# Fitting a helical minibinder to a lipocalin-like protein

The target was a lipocalin-like domain-containing protein from Pontibacter. Its site consisted mostly of β-strands, with adjoining loops, and mixed aromatic, aliphatic and charged side chains.

Target sequence: MKKIWGLAAMATILLGLATGCAKSDEDMQPVTKENGLRESVQGKWRIERVNNKLCRGGTCTSVMYTGTANDYFEFKPDSAYLQRASMQSSNSVYRDSFKADYSQPNSFVLSNFGWSARFRVMHRDQRLLVLEGIYYGSDPSAIFTDTYYLYR

Starting binder, 75 residues: EKAEELLEKLLSIFFKFQPEKAANLSPKQREKVYEKLLEVVEDIAEDGGDEEELSDEEAESIIESIIKKVLEEEQ

Predicted structure:
Amino acid sequence: MKKIWGLAAMATILLGLATGCAKSDEDMQPVTKENGLRESVQGKWRIERVNNKLCRGGTCTSVMYTGTANDYFEFKPDSAYLQRASMQSSNSVYRDSFKADYSQPNSFVLSNFGWSARFRVMHRDQRLLVLEGIYYGSDPSAIFTDTYYLYR
Amino acid sequence: EKAEELLEKLLSIFFKFQPEKAANLSPKQREKVYEKLLEVVEDIAEDGGDEEELSDEEAESIIESIIKKVLEEEQ
């Protein structure tokens, strides 16, 4: 019988450690799979449209580019390729290639010499991918935001 | 002040009245066009010139010239 009181004392100590701290656990961190983003965007996507926005001094303007059948945004593990209609002196097709950096869970950086943009995933499923690409020039008051509506 | 008003007019014409041209530029081209627009506006303001109101036709000519320069630099 005397052991019971000793155990009660230890139980009291343990109960004291069960603090009244709120367990408002913001599950703070979504479970992040680095391979999830890289893998989920891989492949060749057709371009439905691109919303091209420029914000300056709190004022924003935008124009919509409508995708053509020959347009694509293609993602490989460490690179990306963009083809779309554009003003060119000889054939109206713009092609560019980028290094792709997937160091963050819901965004990646595309870059090539002297230029870079951060892309965030706004929506993603098997058939649709919506990306928001943000880039800046030398004027810190001007923020360019291109939203790609991609499908496959 | 007047430089700011001039820039806003040029951007408005480019984005609202010339949307196909604005939409048909790549991200790098749009960034370069914007930077050249800033340079033109600063040059006009620095000349201390009469900030006479630009006509829409004059603004479109400036924008077209800038776009051509950007395209030429890519070649």

All structures and binding outcomes here were computed, and none was measured. Each mutant was built on the running best and compared with it.

## 1. A22V+R30K

The predicted verdict on A22V+R30K was strongly destabilizing for binding. Binder A22 had touched target V63, while R30 had hydrogen-bonded to target N52 and formed a salt bridge with D146. The mutant had no reliable pose, so neither substitution could be singled out.

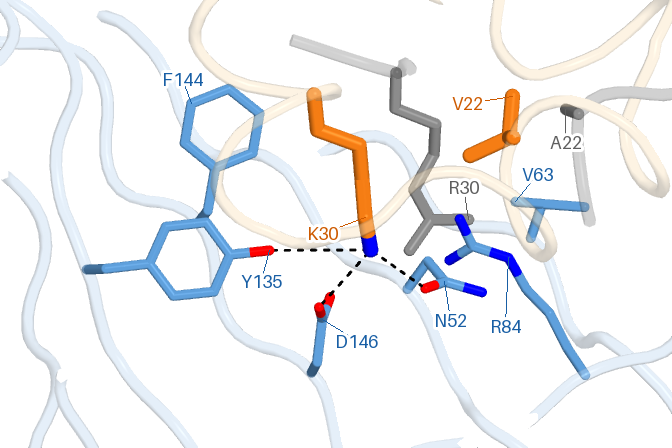
R30K and A22V near target N52, V63 and D146, with old side chains gray, new ones orange and target residues blue. Here and below, any dashes link polar atoms that lie close in one sampled model; the text goes by what most predictions agree on, which may be fewer bonds.

## 2. E20K+E39K

With E20K+E39K, the modelled association deteriorated sharply. Neither glutamate had held a steady target contact, yet the mutant could not be placed with confidence. The contacts did not explain this.

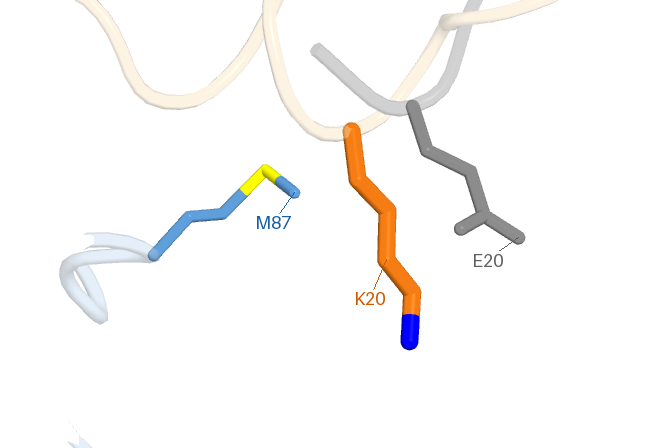
E20K beside target M87.

## 3. N24F+P27F

By the model's reckoning, N24F+P27F bound far more weakly. Binder F24 lay against target Y65, S86 and M87 but lacked the asparagine's backbone hydrogen bonds to the latter two. F27 kept target W115, left Y135 and reached F119, D146 and Y148. Binder A22 and A23 lost target V63, suggesting that the new rings fitted at their neighbors' expense.

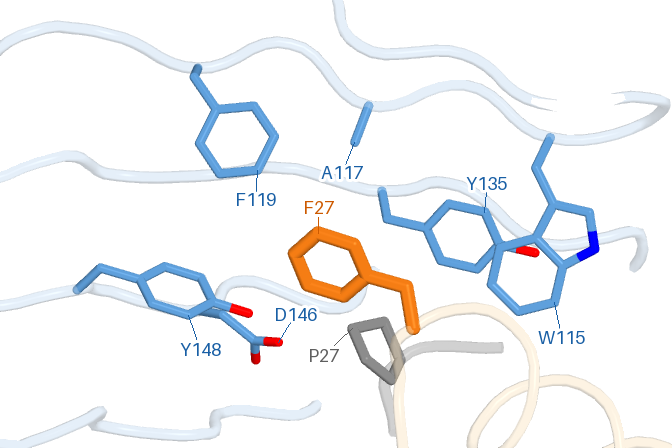
P27F among target W115, F119, Y135 and Y148.

## 4. E20K+L38E+K69Q

E20K+L38E+K69Q was computed to be a much weaker binder, with no dependable pose. Only binder L38 had touched the target, at D139, where a glutamate could be repelled. E20K, shared with mutant 2, was also a suspect.

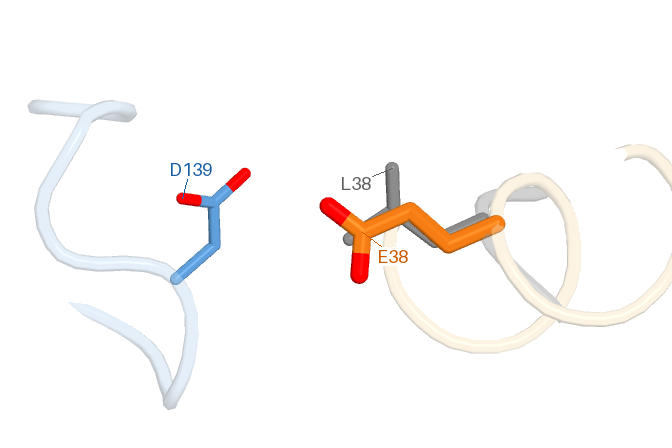
L38E beside target D139, with the mutant laid onto the earlier pose.

## 5. E31F+E35L+D47N

E31F+E35L+D47N came out as severely destabilizing for predicted binding, and no convincing complex emerged. Binder E31 had hydrogen-bonded to target W115 and E35 to the S138 backbone, while D47 had no steady partner. Neither phenylalanine nor leucine could make those side-chain bonds, though the cause remained unresolved.

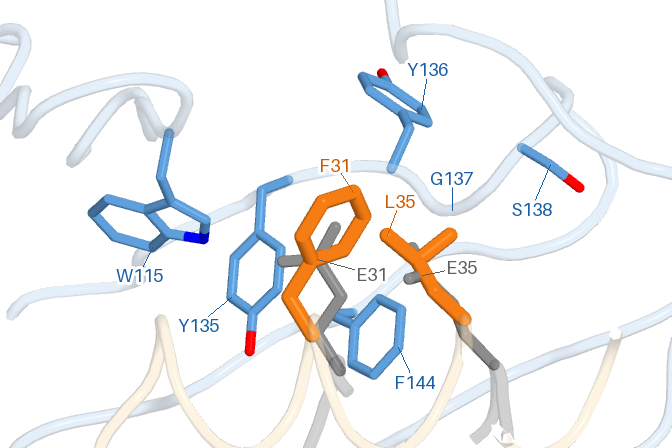
E31F and E35L near target W115, Y135 and S138.

## 6. E4K+N24H

With E4K+N24H, the predicted association fell away badly, leaving the pose uncertain. Binder E4 had formed a salt bridge with target R56, which lysine would turn into a like-charge pairing. Histidine might also have disturbed the backbone bonds from binder N24 to target S86 and M87.

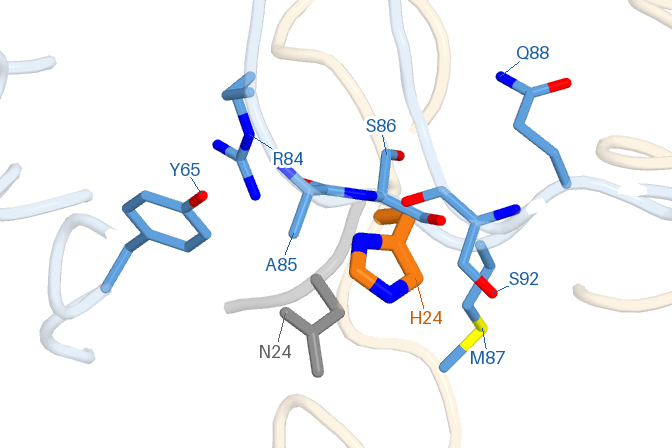
N24H near target S86 and M87, with the mutant laid onto the earlier pose.

## 7. A22V+L71I

The model rated A22V+L71I a stronger binder, and it became the running best. Binder V22 kept the contact with target V63, offering more nonpolar surface, and I71 added target Q88 to M87. Either could have helped. Valine was evidently acceptable at 22, which pointed to R30K as the likelier problem in mutant 1.

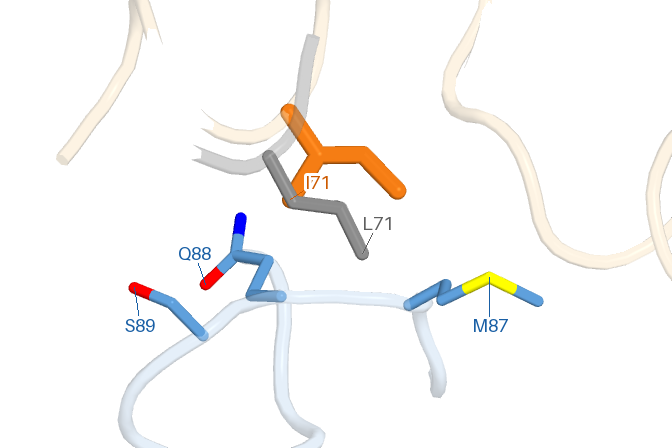
L71I beside target M87, Q88 and S89.

## 8. F15H+E31Q+E42N

F15H+E31Q+E42N was predicted to bind about as well, and was not kept. Binder F15 had covered target L54 and T61 through V63, whereas histidine met only T61, with a hydrogen bond. Q31 traded bonds to target W115 and G137 for contact with Y135 and a bond to the Y136 backbone. Binder position 42 had no steady target contact before or after. Gains and losses may have cancelled.

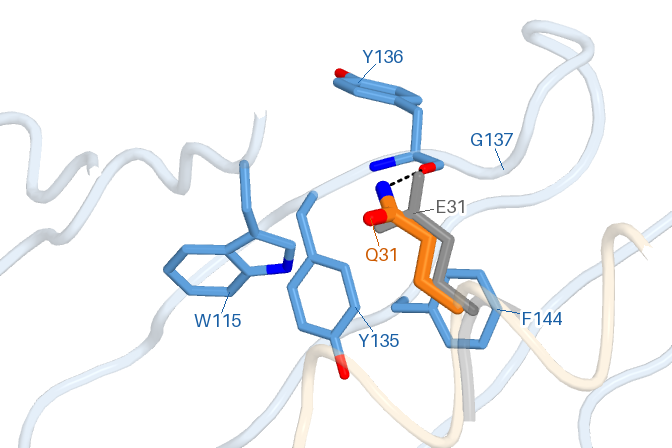
E31Q near target W115, Y135, Y136 and G137.

## 9. L11I+A23F+E31I

The computed verdict on L11I+A23F+E31I was stabilizing for binding, and all three were carried forward. Binder I11 settled against target L54, which leucine had only grazed in the running best. F23 added target V50 and the R84 side chain to alanine's Y65 contact, keeping the backbone bond to R84. I31 gave up glutamate's hydrogen bonds to nestle against target Y135, Y136, G137 and F144.

The pose shifted, bringing binder F15 onto target N52 and K53 and breaking the salt bridge from binder K28 to target D96. Better nonpolar burial plausibly outweighed the polar losses, though the credit could not be divided.

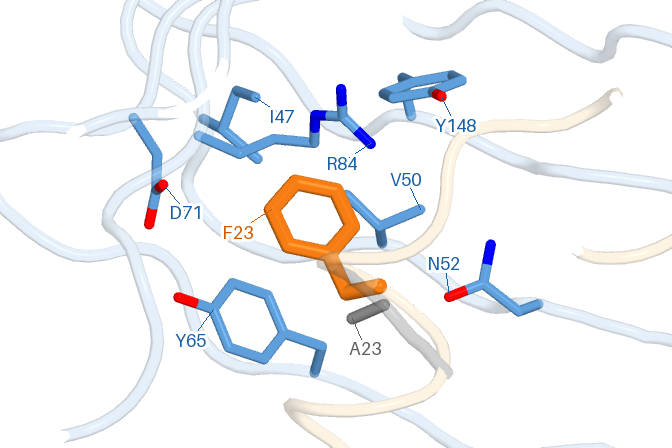
A23F near target V50, Y65 and R84, with the old binder laid onto the new pose.

## 10. E20T+F23M

With E20T+F23M, the modelled association held, and the running best stayed. Binder T20 touched target Y65 and M87 as glutamate had. M23 kept phenylalanine's partners and reached L82 and Y148, although binder V22 lost target V63. A flexible hydrophobe seemed able to stand in for the ring.

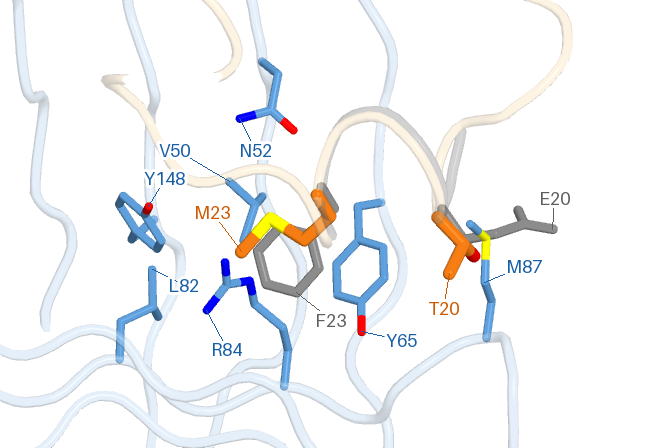
F23M and E20T near target V50, Y65, R84 and M87.

## 11. F23M+P27V

By the model's estimate, F23M+P27V was a weaker binder. This time binder M23 touched target V63 and Y65 but lost V50, and V27 kept Y135 but lost W115. Since F23M had been tolerated alongside E20T, suspicion fell on P27V; a β-branched residue may sit poorly at the start of the third helix.

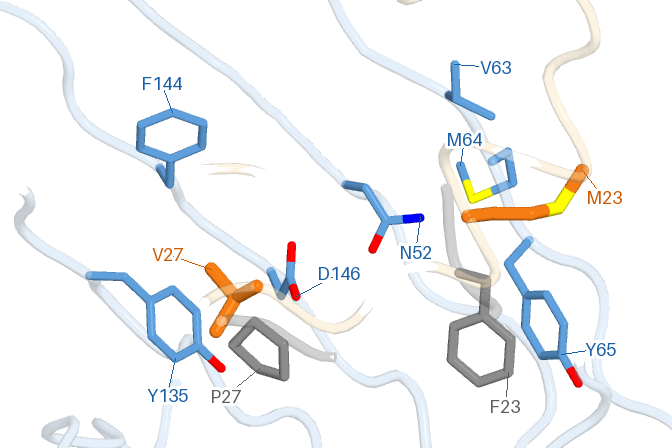
F23M and P27V near target V63, Y65 and Y135.

## 12. E4R+R30M

E4R+R30M was predicted to bind less well. Binder R4 lost the salt bridge to target R56. M30 still touched target F144 but gave up arginine's hydrogen bond to Y135 and salt bridge to D146. Relieving the like-charge approach to target R84 apparently did not compensate.

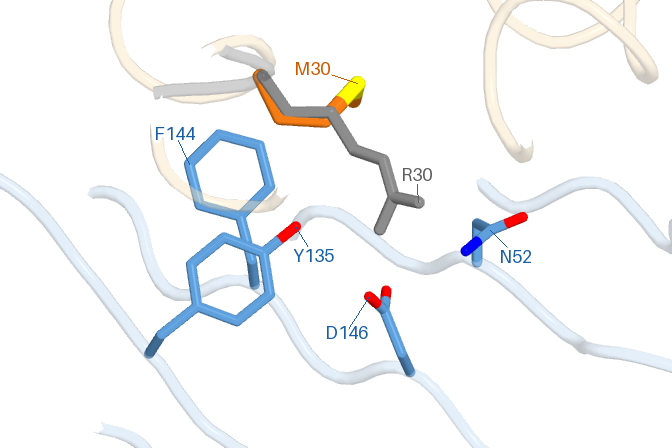
R30M near target Y135, F144 and D146.

## 13. L7V+E35K

L7V+E35K was judged destabilizing for modelled binding. The shorter binder V7 scarcely reached target R56, and K35 rested against S138 without glutamate's hydrogen bonds. The pose moved, separating binder E4 from target R56 and I11 from L54. Either substitution could have loosened this edge of the interface.

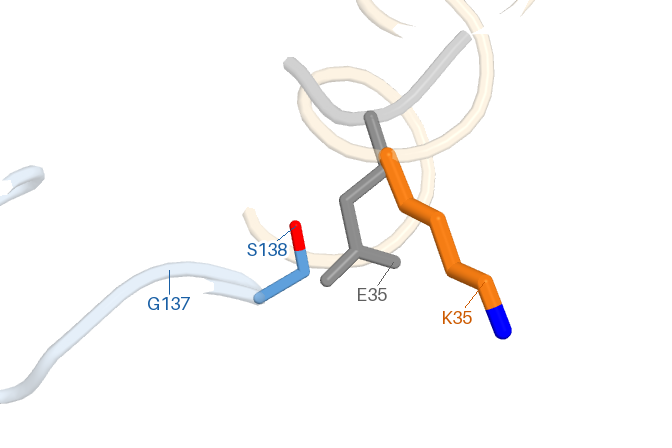
E35K beside target G137 and S138.

## 14. E4M+E20F

With E4M+E20F, the predicted association was essentially unchanged, and neither was kept. Binder F20 met target Y65 and M87, as glutamate had, while M4 forfeited the R56 salt bridge. That bridge therefore looked dispensable, unless F20 had made up for it.

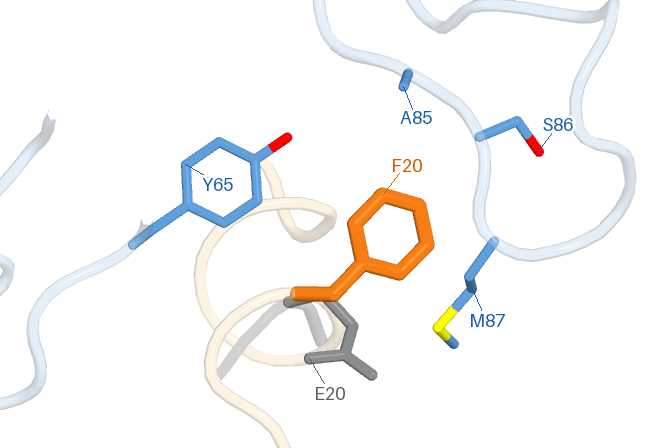
E20F near target Y65 and M87.

## 15. L7Y+P27I

The model made L7Y+P27I a far weaker binder. Binder Y7 still touched target R56, and I27 still touched W115 and Y135. Binder N24 and K28 lost hydrogen bonds to the backbones of target M87 and F113. These changes hardly explained so large a drop, although β-branching at 27 was again a suspect.

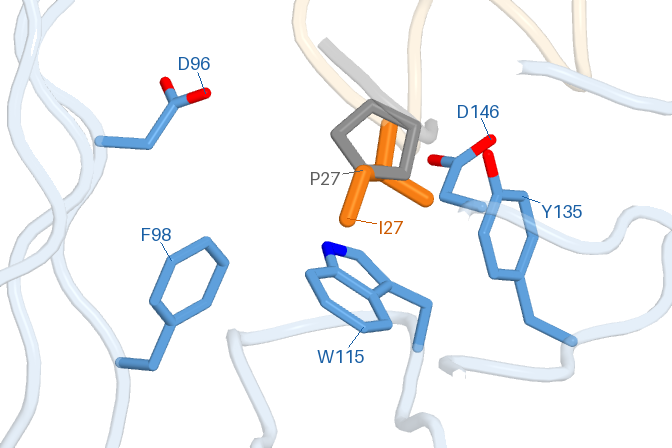
P27I near target W115 and Y135.

## 16. E1S+E39K

E1S+E39K was computed to bind more strongly and became the running best. Neither position had a steady target contact before or after, so the contacts offered no explanation. Reducing the binder's considerable negative charge may have mattered. The result also made E20K the likelier liability in mutant 2.

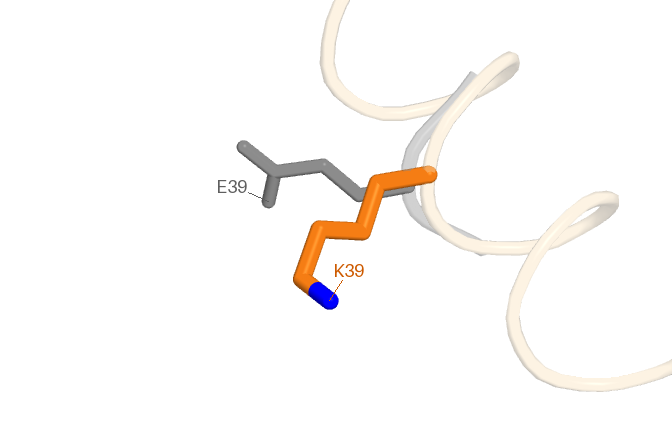
E39K, with no target residue close enough to be drawn.

## 17. F15H+V22I+R30Q

The predicted verdict on F15H+V22I+R30Q was heavily destabilizing for binding. Binder H15 hydrogen-bonded to the target backbone at T61 and S62 but lost N52 and V63, which I22 only brushed. Q30 lost arginine's bonds to target Y135 and D146. F15H had been tolerated in mutant 8, so the other substitutions, or several neighboring losses together, may have been responsible.

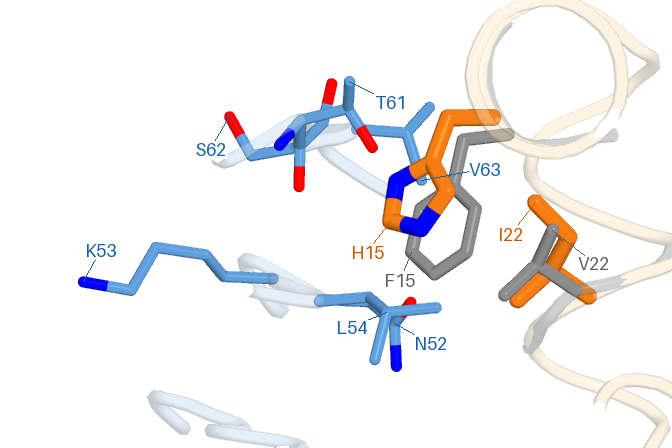
F15H and V22I near target N52, L54, T61 and V63.

## 18. N24M+P27W

With N24M+P27W, the modelled association stayed about level, and the pair was not adopted. Binder M24 added target R84 and A85 to S86 and Y94. W27 left target W115 but kept Y135 and reached a largely hydrophobic patch including F98, L110, A117 and F119. Binder K28 lost its bond to the target F113 backbone. There was room for tryptophan, but no evident net gain.

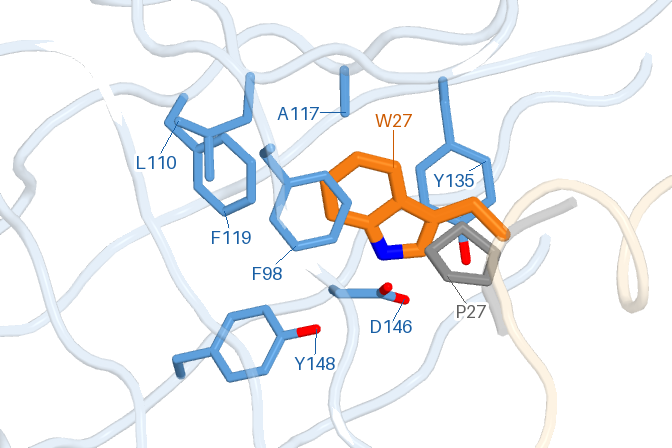
P27W among target F98, L110, F119 and Y135.

## 19. P27W+R30N

By the model's reckoning, P27W+R30N only matched the running best, which was retained. Binder W27 occupied much the same patch. N30 lost the salt bridge to target D146 but kept the Y135 hydrogen bond and F144 contact. The methionine and glutamine mutants had lacked that bond, so it may have mattered more than the charge, although W27 could have masked a cost.

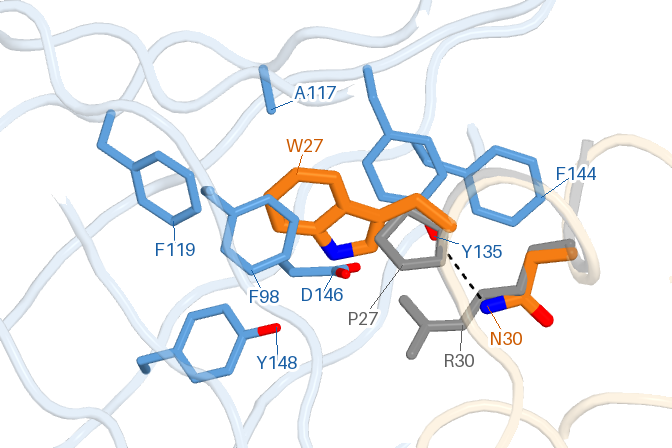
P27W and R30N near target F119, Y135, F144 and D146.

## The final design and the target's preferences

The overall best was mutant 16, carrying E1S+L11I+A22V+A23F+E31I+E39K+L71I. It was predicted to bind far better than the start, with a confidently modelled interface.

Final sequence: SKAEELLEKLISIFFKFQPEKVFNLSPKQRIKVYEKLLKVVEDIAEDGGDEEELSDEEAESIIESIIKKVIEEEQ

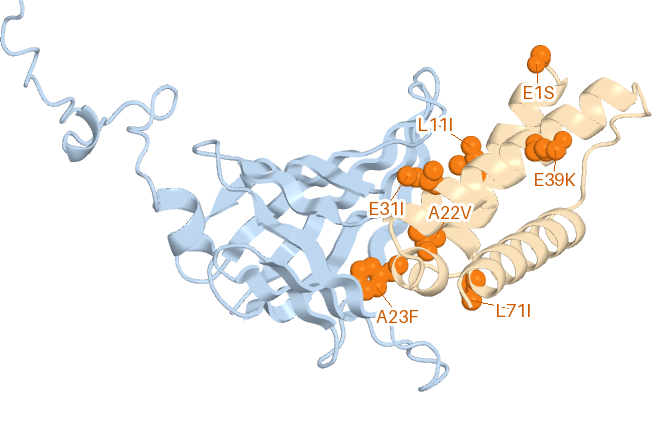
The final complex, with the target pale blue, the binder pale orange and side chains that differ from the start as orange spheres.

The predictions favored nonpolar side chains along the target's strands: binder I11 on target L54, F15 across N52 to L54 and T61 to V63, V22 on N52 and V63, and phenylalanine, or possibly methionine, at 23 against V50, Y65 and R84. Binder I31 suited the aromatic surface of target Y135, Y136 and F144. Binder Y34 lay on target L54 and F144 and hydrogen-bonded to R56 and D139, but was never varied.

Among polar contacts, the predictions favored a residue at binder 30 able to hydrogen-bond to target Y135, with arginine also reaching D146, and glutamate at 35 for target S138. Proline or tryptophan served at binder 27, and leucine at 7 beside target R56.

Mutants with weaker predicted binding carried positive charge at binder 4, 20 or 35, glutamate at 38, phenylalanine or histidine at 24, valine, isoleucine or phenylalanine at 27, or lysine, methionine or glutamine at 30. Because substitutions always came in groups, these were choices to avoid provisionally, with none shown to be harmful alone.